A nanobody against a Chitinophagaceae sigma-70 factor, mutant by mutant

The starting design was a nanobody (VHH) modelled on a helical surface of the DNA-directed RNA polymerase sigma-70 factor from Chitinophagaceae.

Starting design: QVQLQESGGGLVQPGGSLRLSCAASGSVSSILLSGWYRQPPGKQREWVATILTIGPKGYADSVKGRFAISRDNAKNTVYLQMNDLKPEDTAVYYCNALGLEGESWGQGTQVTVSS

Target, possibly a single domain of the protein: MHEETYFLNQIAANKGIILKISHSFCRNKADREDLAQEIIFRLWKGLPRYDPACSFSTWMYKVALNVAISYYRNAKKTVTTIPFTQTLEDMQDQLVAEADSPMWLLQKHVAALKELDKALMLLYFEEKSYREIAEIMGITETNVATKVSRIKEKLKQAILTDKKTAYGRS

The predicted pose of the binder on its target:
């Protein structure tokens, strides 16, 4: 049986998923190390129940996000960074074209989303299609589209509110 | 950043043994997994073995039962014990590590198995 060889080959091929999620949910280096190790452990322990009907990378995202969300709920909230992507830049242009807002303001509000909305938007910024996001999150494509639209509006309002409160700074 | 240094390569007769070493320095506490790859003459680099920091190990079918990967945490060193070497094992062997700061590769060490 080649179960262990398959697992380790797939981990090696898809290891970027672990890095991205660890950085997105934890700012502290020690916490990122702990989260990454917990993700690997859960992937290893869960392998006998892995359903090959979904791709290994989809399964990795499911496991990694579930671990990260649980970790986030049990730790004090910290500021994290959201990776720059073309999708994030496009959203900045859509939401704040008239507002001369720095990208870090959008990143701040994305990082402050509740864990399920944050997970959805991280997948969106990774350029996953709505079909892929739906499969990973266990919801319909229509539900993904509705949630993306709602989150975009929420982010727009949060950015506009911050611009009003920043008025008059030195 | 993690830096990797391979050693232990050389010339060996078929059926012989070699032990490759990969010493890690820098941000070693961030390493999640380490592994060995090899590039035979005129071929593409191929996966040989991986060890996860949590313990599990995996091997390519062509080396299973003959090669053993291991880790010495005190020395931050990963080893590849290569037994029952065959001419087909002739390659440049590269150490690899994935850490939170990214992927690192060693410079490679030559292993030559000739009769």
């Amino acid at each position: 049986m080649h179960e262990e060889t398959y697992f380790l080959n797939q981990i090696a091929a898809n290891k970027g998923i672990i890095l991205k999620i660890s950085h997105s949910f934890c700012r502290n280096k020690a916490d990122r190390e702990d989260l990454a190790q917990e993700i690997i452990f859960r992937l290893w322990k869960g392998l006998p129940r892995y359903d090959p009907a979904c791709s290994f990378s989809t399964w990795m995202y499911k496991v990694a996000l579930n671990v990260a969300i649980s970790y986030y709920r049990n730790a004090k909230k910290t500021v994290t960074t959201i990776p720059f992507t073309q999708t994030l830049e496009d959203m900045q242009d859509q939401l704040v074209a008239e507002a001369d807002s720095p990208m870090w303001l959008l990143q701040k509000h994305v990082a402050a989303l509740k864990e399920l909305d944050k997970a959805l938007m991280l997948l969106y910024f990774e350029e996953k299609s709505y079909r892929e996001i739906a499969e990973i999150m266990g919801i319909t494509e229509t539900n993904v589209a509705t949630k993306v639209s709602r989150i975009k509006e929420k982010l727009k309002q949060a950015i506009l509110t911050d611009k009003k409160t920043a008025y008059g700074r030195s | 950043q993690v830096q990797l240094q391979e050693s232990g390569g050389g010339l060996v007769q078929p059926g012989g043994s070699l032990r490759l070493s990969c010493a890690a320095s820098g941000s070693v506490s961030s390493i999640l997994l380490s592994g060995w790859y090899r590039q035979p003459p005129g071929k593409q680099r191929e996966w040989v073995a991986t060890i996860l920091t949590i313990g599990p190990k995996g091997y390519a079918d062509s080396v299973k039962g003959r090669f053993a990967i291991s880790r010495d945490n005190a020395k931050n060193t990963v080893y590849l014990q290569m037994n029952d070497l065959k001419p087909e094992d002739t390659a440049v062997y590269y150490c690899n590590a994935l850490g939170l700061e990214g992927e690192s590769w060693g410079q490679g060490t030559q292993v030559t198995v000739s009769s």

All structures and outcomes described here were computed predictions, and none was tested by experiment. Residues are numbered sequentially along each chain, without an antibody scheme, and belong to the nanobody unless marked as the target's.

In the CDR1 loop, L32 lay against target A36 and I40, and S29 hydrogen-bonded to target E33. CDR2 residues T50, L52, T53, I54 and P56 together covered target L8, Q37, I40, F41 and W44, while framework W47 and the backbone of Y59 met target T5. In CDR3, L98 rested on target K15 and L19, E103 formed a salt bridge with that lysine, and L100 reached target H23, R32 and E33. Each mutant was built on and compared with the template, meaning the best design up to that point.

1. L52->P replaced a CDR2 leucine that lay against target L8 and I40. The mutant was inferior by the score and was set aside. It could not be placed reliably on the target, so its contacts were unknown. Proline has less reach than leucine and restricts the backbone, and either property may have disturbed this hydrophobic contact.

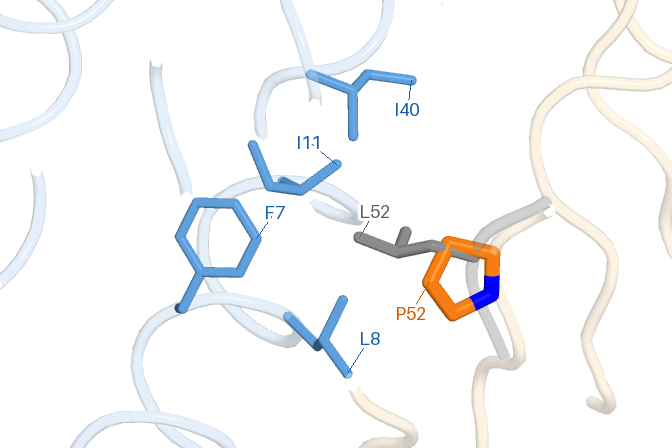
L52->P is shown with the old side chain in gray, the new one in orange, and target F7, L8, I11 and I40 in blue. Dashes in these pictures mark polar contacts in a single prediction; only those that persist from model to model count as bonds in the text.

2. T53->S removed a methyl group from a CDR2 residue resting on target Q37. By the score this mutant was superior, and it became the template. S53 hydrogen-bonded to the glutamine, although S29 lost its bond to target E33. Without the methyl, the hydroxyl was probably freer to turn toward the amide.

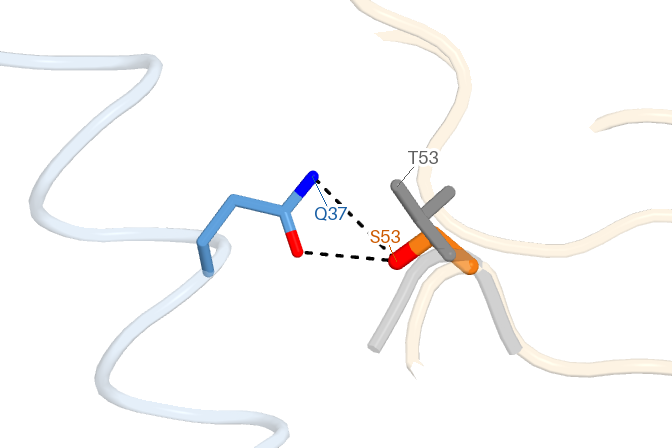
T53->S is shown beside target Q37.

3. L32->A shortened the CDR1 leucine that covered target A36, Q37 and I40. The result was far inferior by the score, so leucine stayed. No dependable pose emerged, but a lone methyl group would likely have left a gap over this largely nonpolar patch.

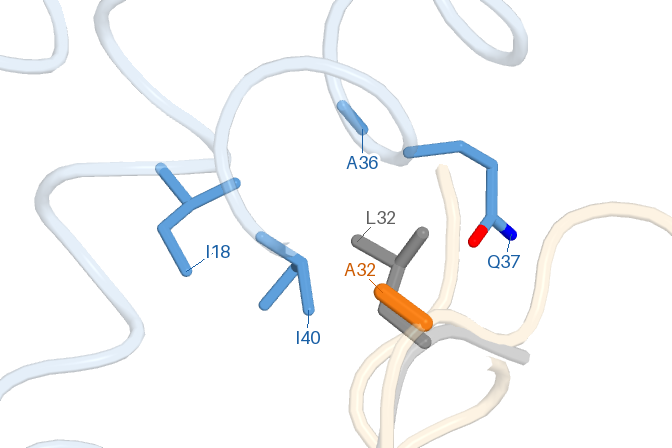
L32->A is shown with target I18, A36, Q37 and I40.

4. G58->H + L100->I changed a CDR2 glycine that grazed target T5 and L8, and a CDR3 leucine that lay along target R32 and E33 with its backbone hydrogen-bonded to target H23. The pair proved far inferior by the score and was dropped. Its placement was uncertain. Histidine might have crowded the glycine's site, or isoleucine might have strained CDR3, and this mutant alone could not separate the two.

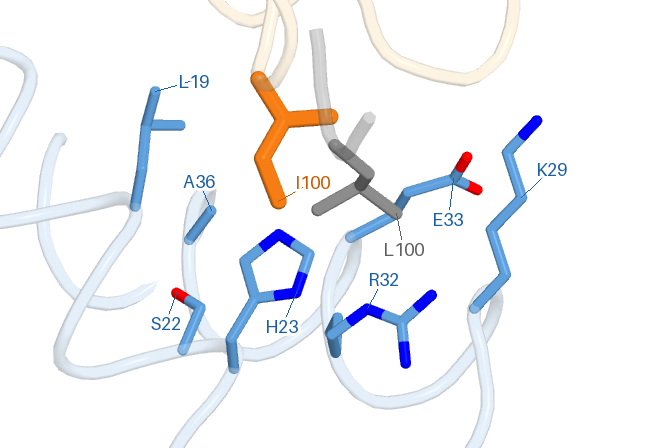
L100->I is shown among target residues including H23, K29, R32 and E33.

5. S27->Q lengthened a CDR1 residue that only brushed target K29. This mutant was inferior by the score, and the template was unchanged. Q27 did form a hydrogen bond to the lysine, so the contacts did not explain the decline. In general, a bond between two flexible side chains may not repay the cost of ordering them and displacing water.

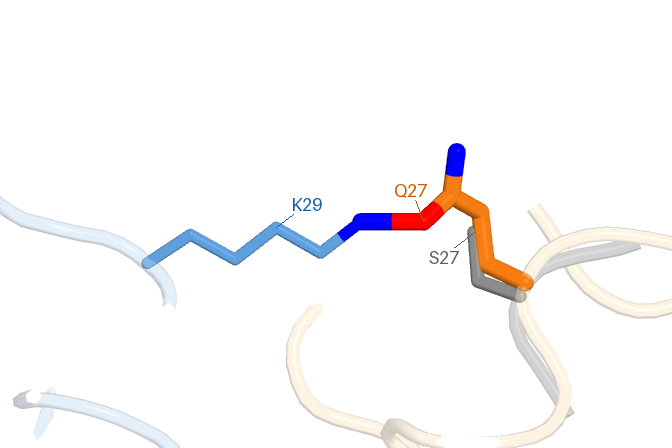
S27->Q is shown next to target K29.

6. T50->I put a larger, wholly nonpolar side chain at a CDR2 position touching target L8. The score marked it as inferior, and threonine was retained. I50 kept that contact and added target A12. The extra contact brought no net benefit, perhaps because the site suited a smaller or more polar residue.

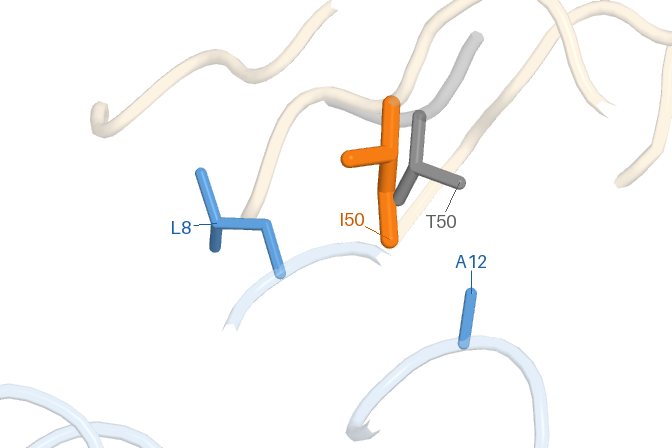
T50->I is shown with target L8 and A12.

7. S30->R + P56->K + L98->V altered all three loops. S30 had grazed target E33, P56 had rested on target W44, and L98 had met target K15 and L19. The mutant was about level with the template by the score and was not adopted. R30 made a salt bridge with target E33, as did E101 with target K29, and K56 and V98 kept their predecessors' partners. However, L33 came away from target K15 and T50 from target L8, so gains and losses may have cancelled.

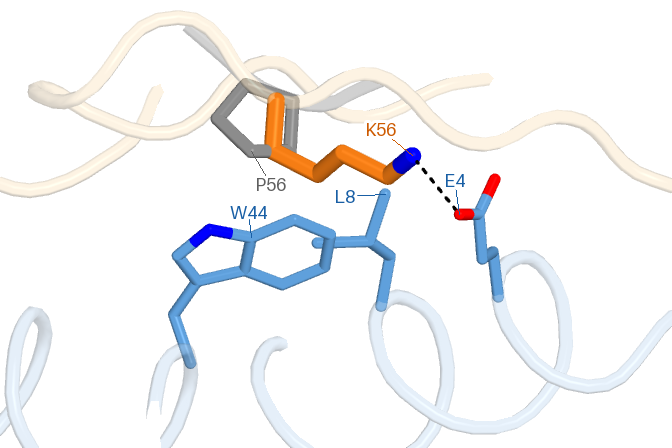
P56->K is shown with target E4, L8 and W44.

8. L32->I + Y59->R reshaped the CDR1 leucine on target A36, Q37 and I40, and replaced a CDR2 tyrosine that lightly touched target T5. Inferior by the score, the mutant was discarded. I32 traded target Q37 for target I18, the backbone of I31 hydrogen-bonded to target Q37, and R59 remained marginal. Moving the branch point at position 32 may have shifted CDR1, though the new charge could also have been responsible.

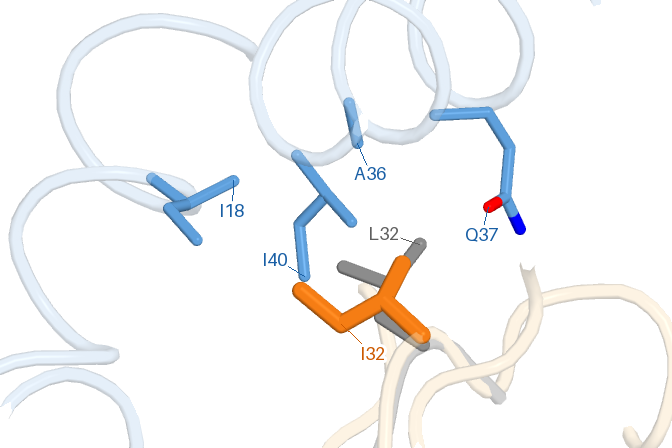
L32->I is shown with target I18, A36, Q37 and I40.

9. S29->Y + G102->I enlarged two small residues, one in CDR1 skimming target E33 and one in CDR3 skimming target L19. By the score the combination was far inferior, and neither mutation was kept. The prediction gave no trustworthy arrangement of the complex. Either bulky group might have lacked room, or CDR3 might have needed glycine's flexibility.

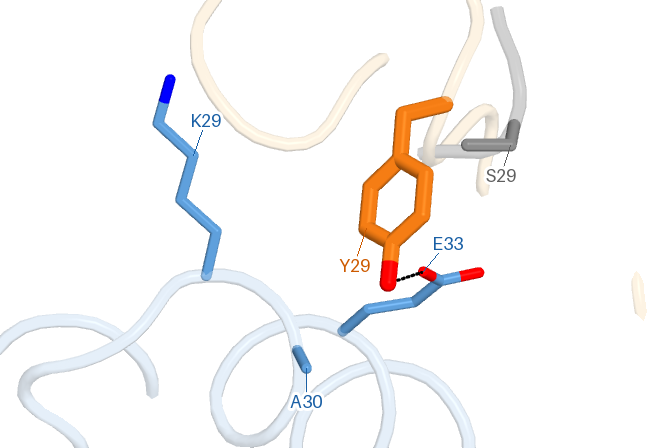
S29->Y is shown near target K29, A30 and E33.

10. Y59->F removed the hydroxyl from the tyrosine that made glancing contact with target T5. The score was essentially unchanged, and the template stood. F59 touched the threonine just as lightly, suggesting that the hydroxyl had contributed little.

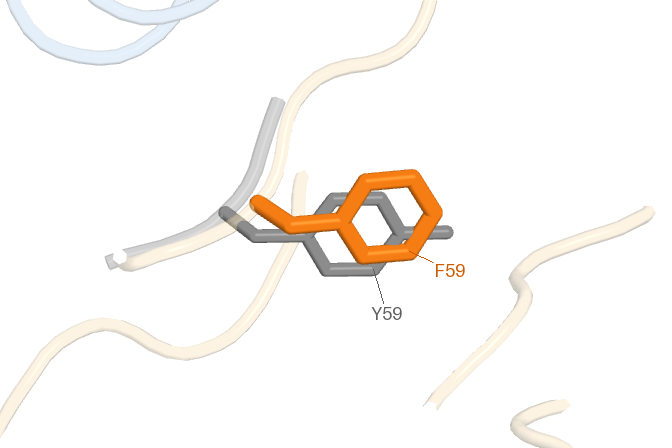
Y59->F is shown with no target residue near enough to be drawn.

11. Y59->L + L100->I changed the same tyrosine near target T5, along with the CDR3 leucine at target H23, R32 and E33. This mutant was superior by the score, and both mutations joined S53 in the template. L59 stayed peripheral, while I100 kept the leucine's contacts, including the backbone hydrogen bond, and added target K29. Packing against the lysine's hydrocarbon stem may have helped, although neither mutation was tested alone. The result also made G58->H the likelier cause of the decline in mutant 4.

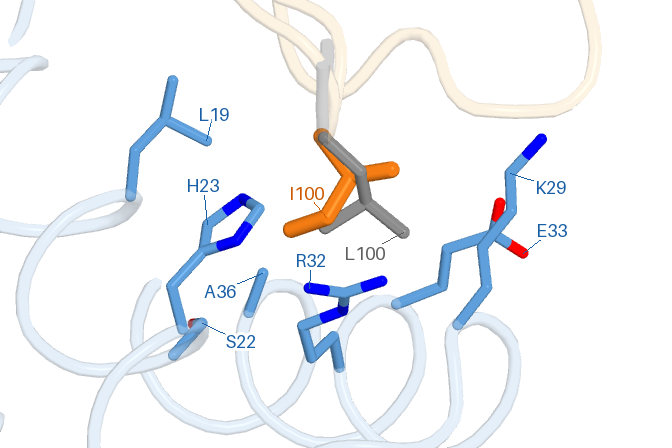
L100->I is shown with its target neighbours, including H23, K29, R32 and E33.

12. S53->G removed the CDR2 side chain that hydrogen-bonded to target Q37. The mutant came out far inferior by the score, so serine remained. G53 had no consistent partner. Farther away, L33 and framework Y37 lost their contacts with target K15, and W47 lost target L8. The missing bond and a looser backbone had probably changed how the whole nanobody sat.

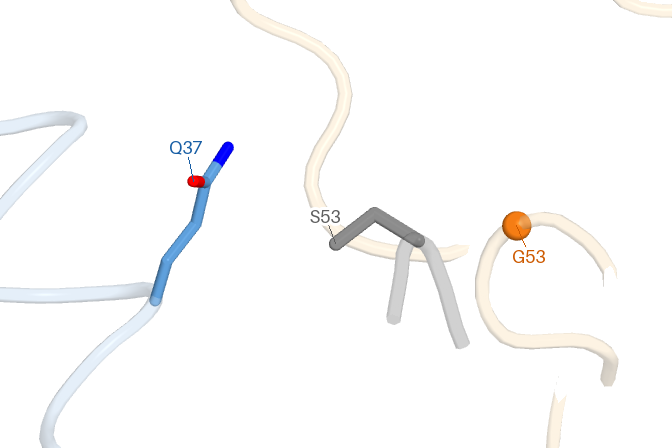
S53->G is shown beside target Q37.

13. P56->V + L59->Y replaced the proline on target W44 and restored tyrosine where leucine had grazed target T5. The pair was inferior by the score and was not carried forward. V56 stayed on the tryptophan, I54 joined it, and the Y59 backbone hydrogen-bonded to target T5. L33 and Y37, however, both lost target K15, which may have outweighed those gains.

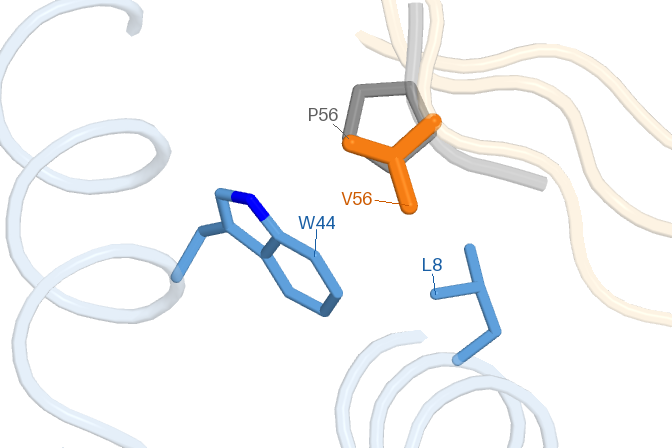
P56->V is shown with target L8 and W44.

14. V28->T + L33->I + P56->V changed a CDR1 valine with no lasting target contact, a CDR1 leucine against target K15, and the proline on target W44. Superior by the score, this mutant became the template. T28 still had no steady partner, I33 and V56 preserved the old contacts, and I54 again reached target W44. Unlike in mutant 13, that gain came with the contacts to target K15 intact. This could explain the difference, but no single mutation could be credited.

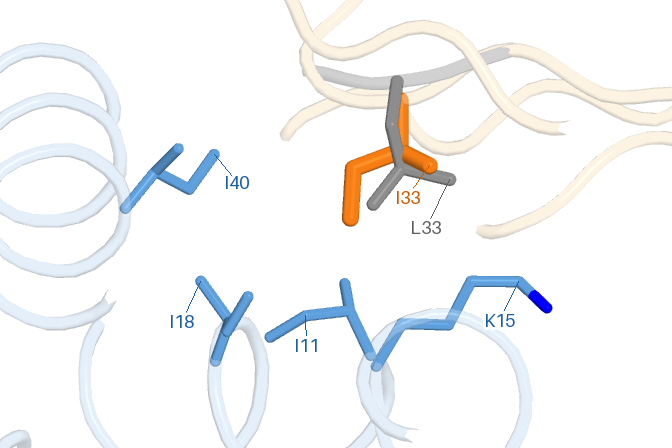
L33->I is shown with target I11, K15, I18 and I40.

15. S30->T + L52->N + N96->E altered a CDR1 serine brushing target E33 and Q37, the CDR2 leucine on target L8 and I40, and a CDR3 asparagine at the fringe of target K15. The mutant was far inferior by the score and was set aside. Its pose was too uncertain to read. A polar amide between two hydrophobic residues was a plausible cause, consistent with mutant 1, though the other mutations may have contributed.

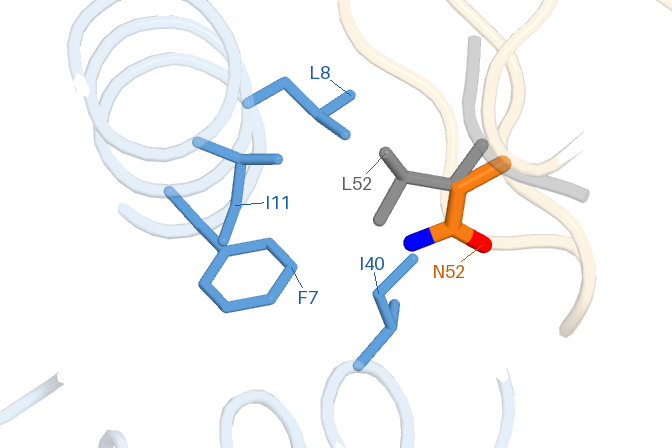
L52->N is shown with target F7, L8, I11 and I40.

The best design overall was mutant 14, which carried V28->T + L33->I + T53->S + P56->V + Y59->L + L100->I. It was far superior to the starting design by the score, and its interface was predicted with confidence.

Final design: QVQLQESGGGLVQPGGSLRLSCAASGSTSSILISGWYRQPPGKQREWVATILSIGVKGLADSVKGRFAISRDNAKNTVYLQMNDLKPEDTAVYYCNALGIEGESWGQGTQVTVSS

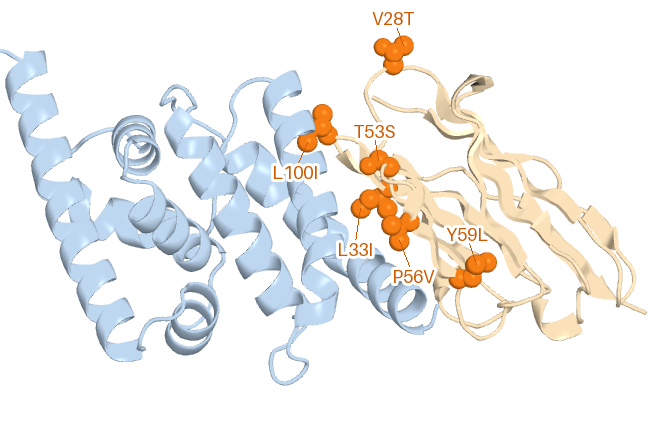
The final complex is shown with the target in pale blue, the nanobody in pale orange, and side chains that differ from the start as orange spheres.

Against this target, the predictions favored a hydrophobic centre, with leucine at position 32 over target A36 and I40, and leucine at 52 across target L8 and I40. Branched nonpolar residues extended it, with I54 and V56 on target W44 and I100 along target K29, R32 and E33, its backbone bonded to target H23. The clearest polar preference was for serine at 53, which bonded to target Q37 and outperformed both threonine and glycine in single mutations. The favored design also surrounded target K15, using I33 and L98 for packing, Y37 for a hydrogen bond and E103 for a salt bridge. Near target T5, it kept framework W47 and K64 in contact and accepted leucine at 59.

The predictions disfavored alanine at 32, proline at 52, glycine at 53, glutamine at 27 and isoleucine at 50. Less certainly, since these changes came in combinations, they argued against a polar residue at 52 and bulky replacements for S29, G58 or G102. Several mutants gained contacts without improving, so the predictions favored modest changes of shape that preserved the hydrophobic centre and the contacts around target K15 and Q37.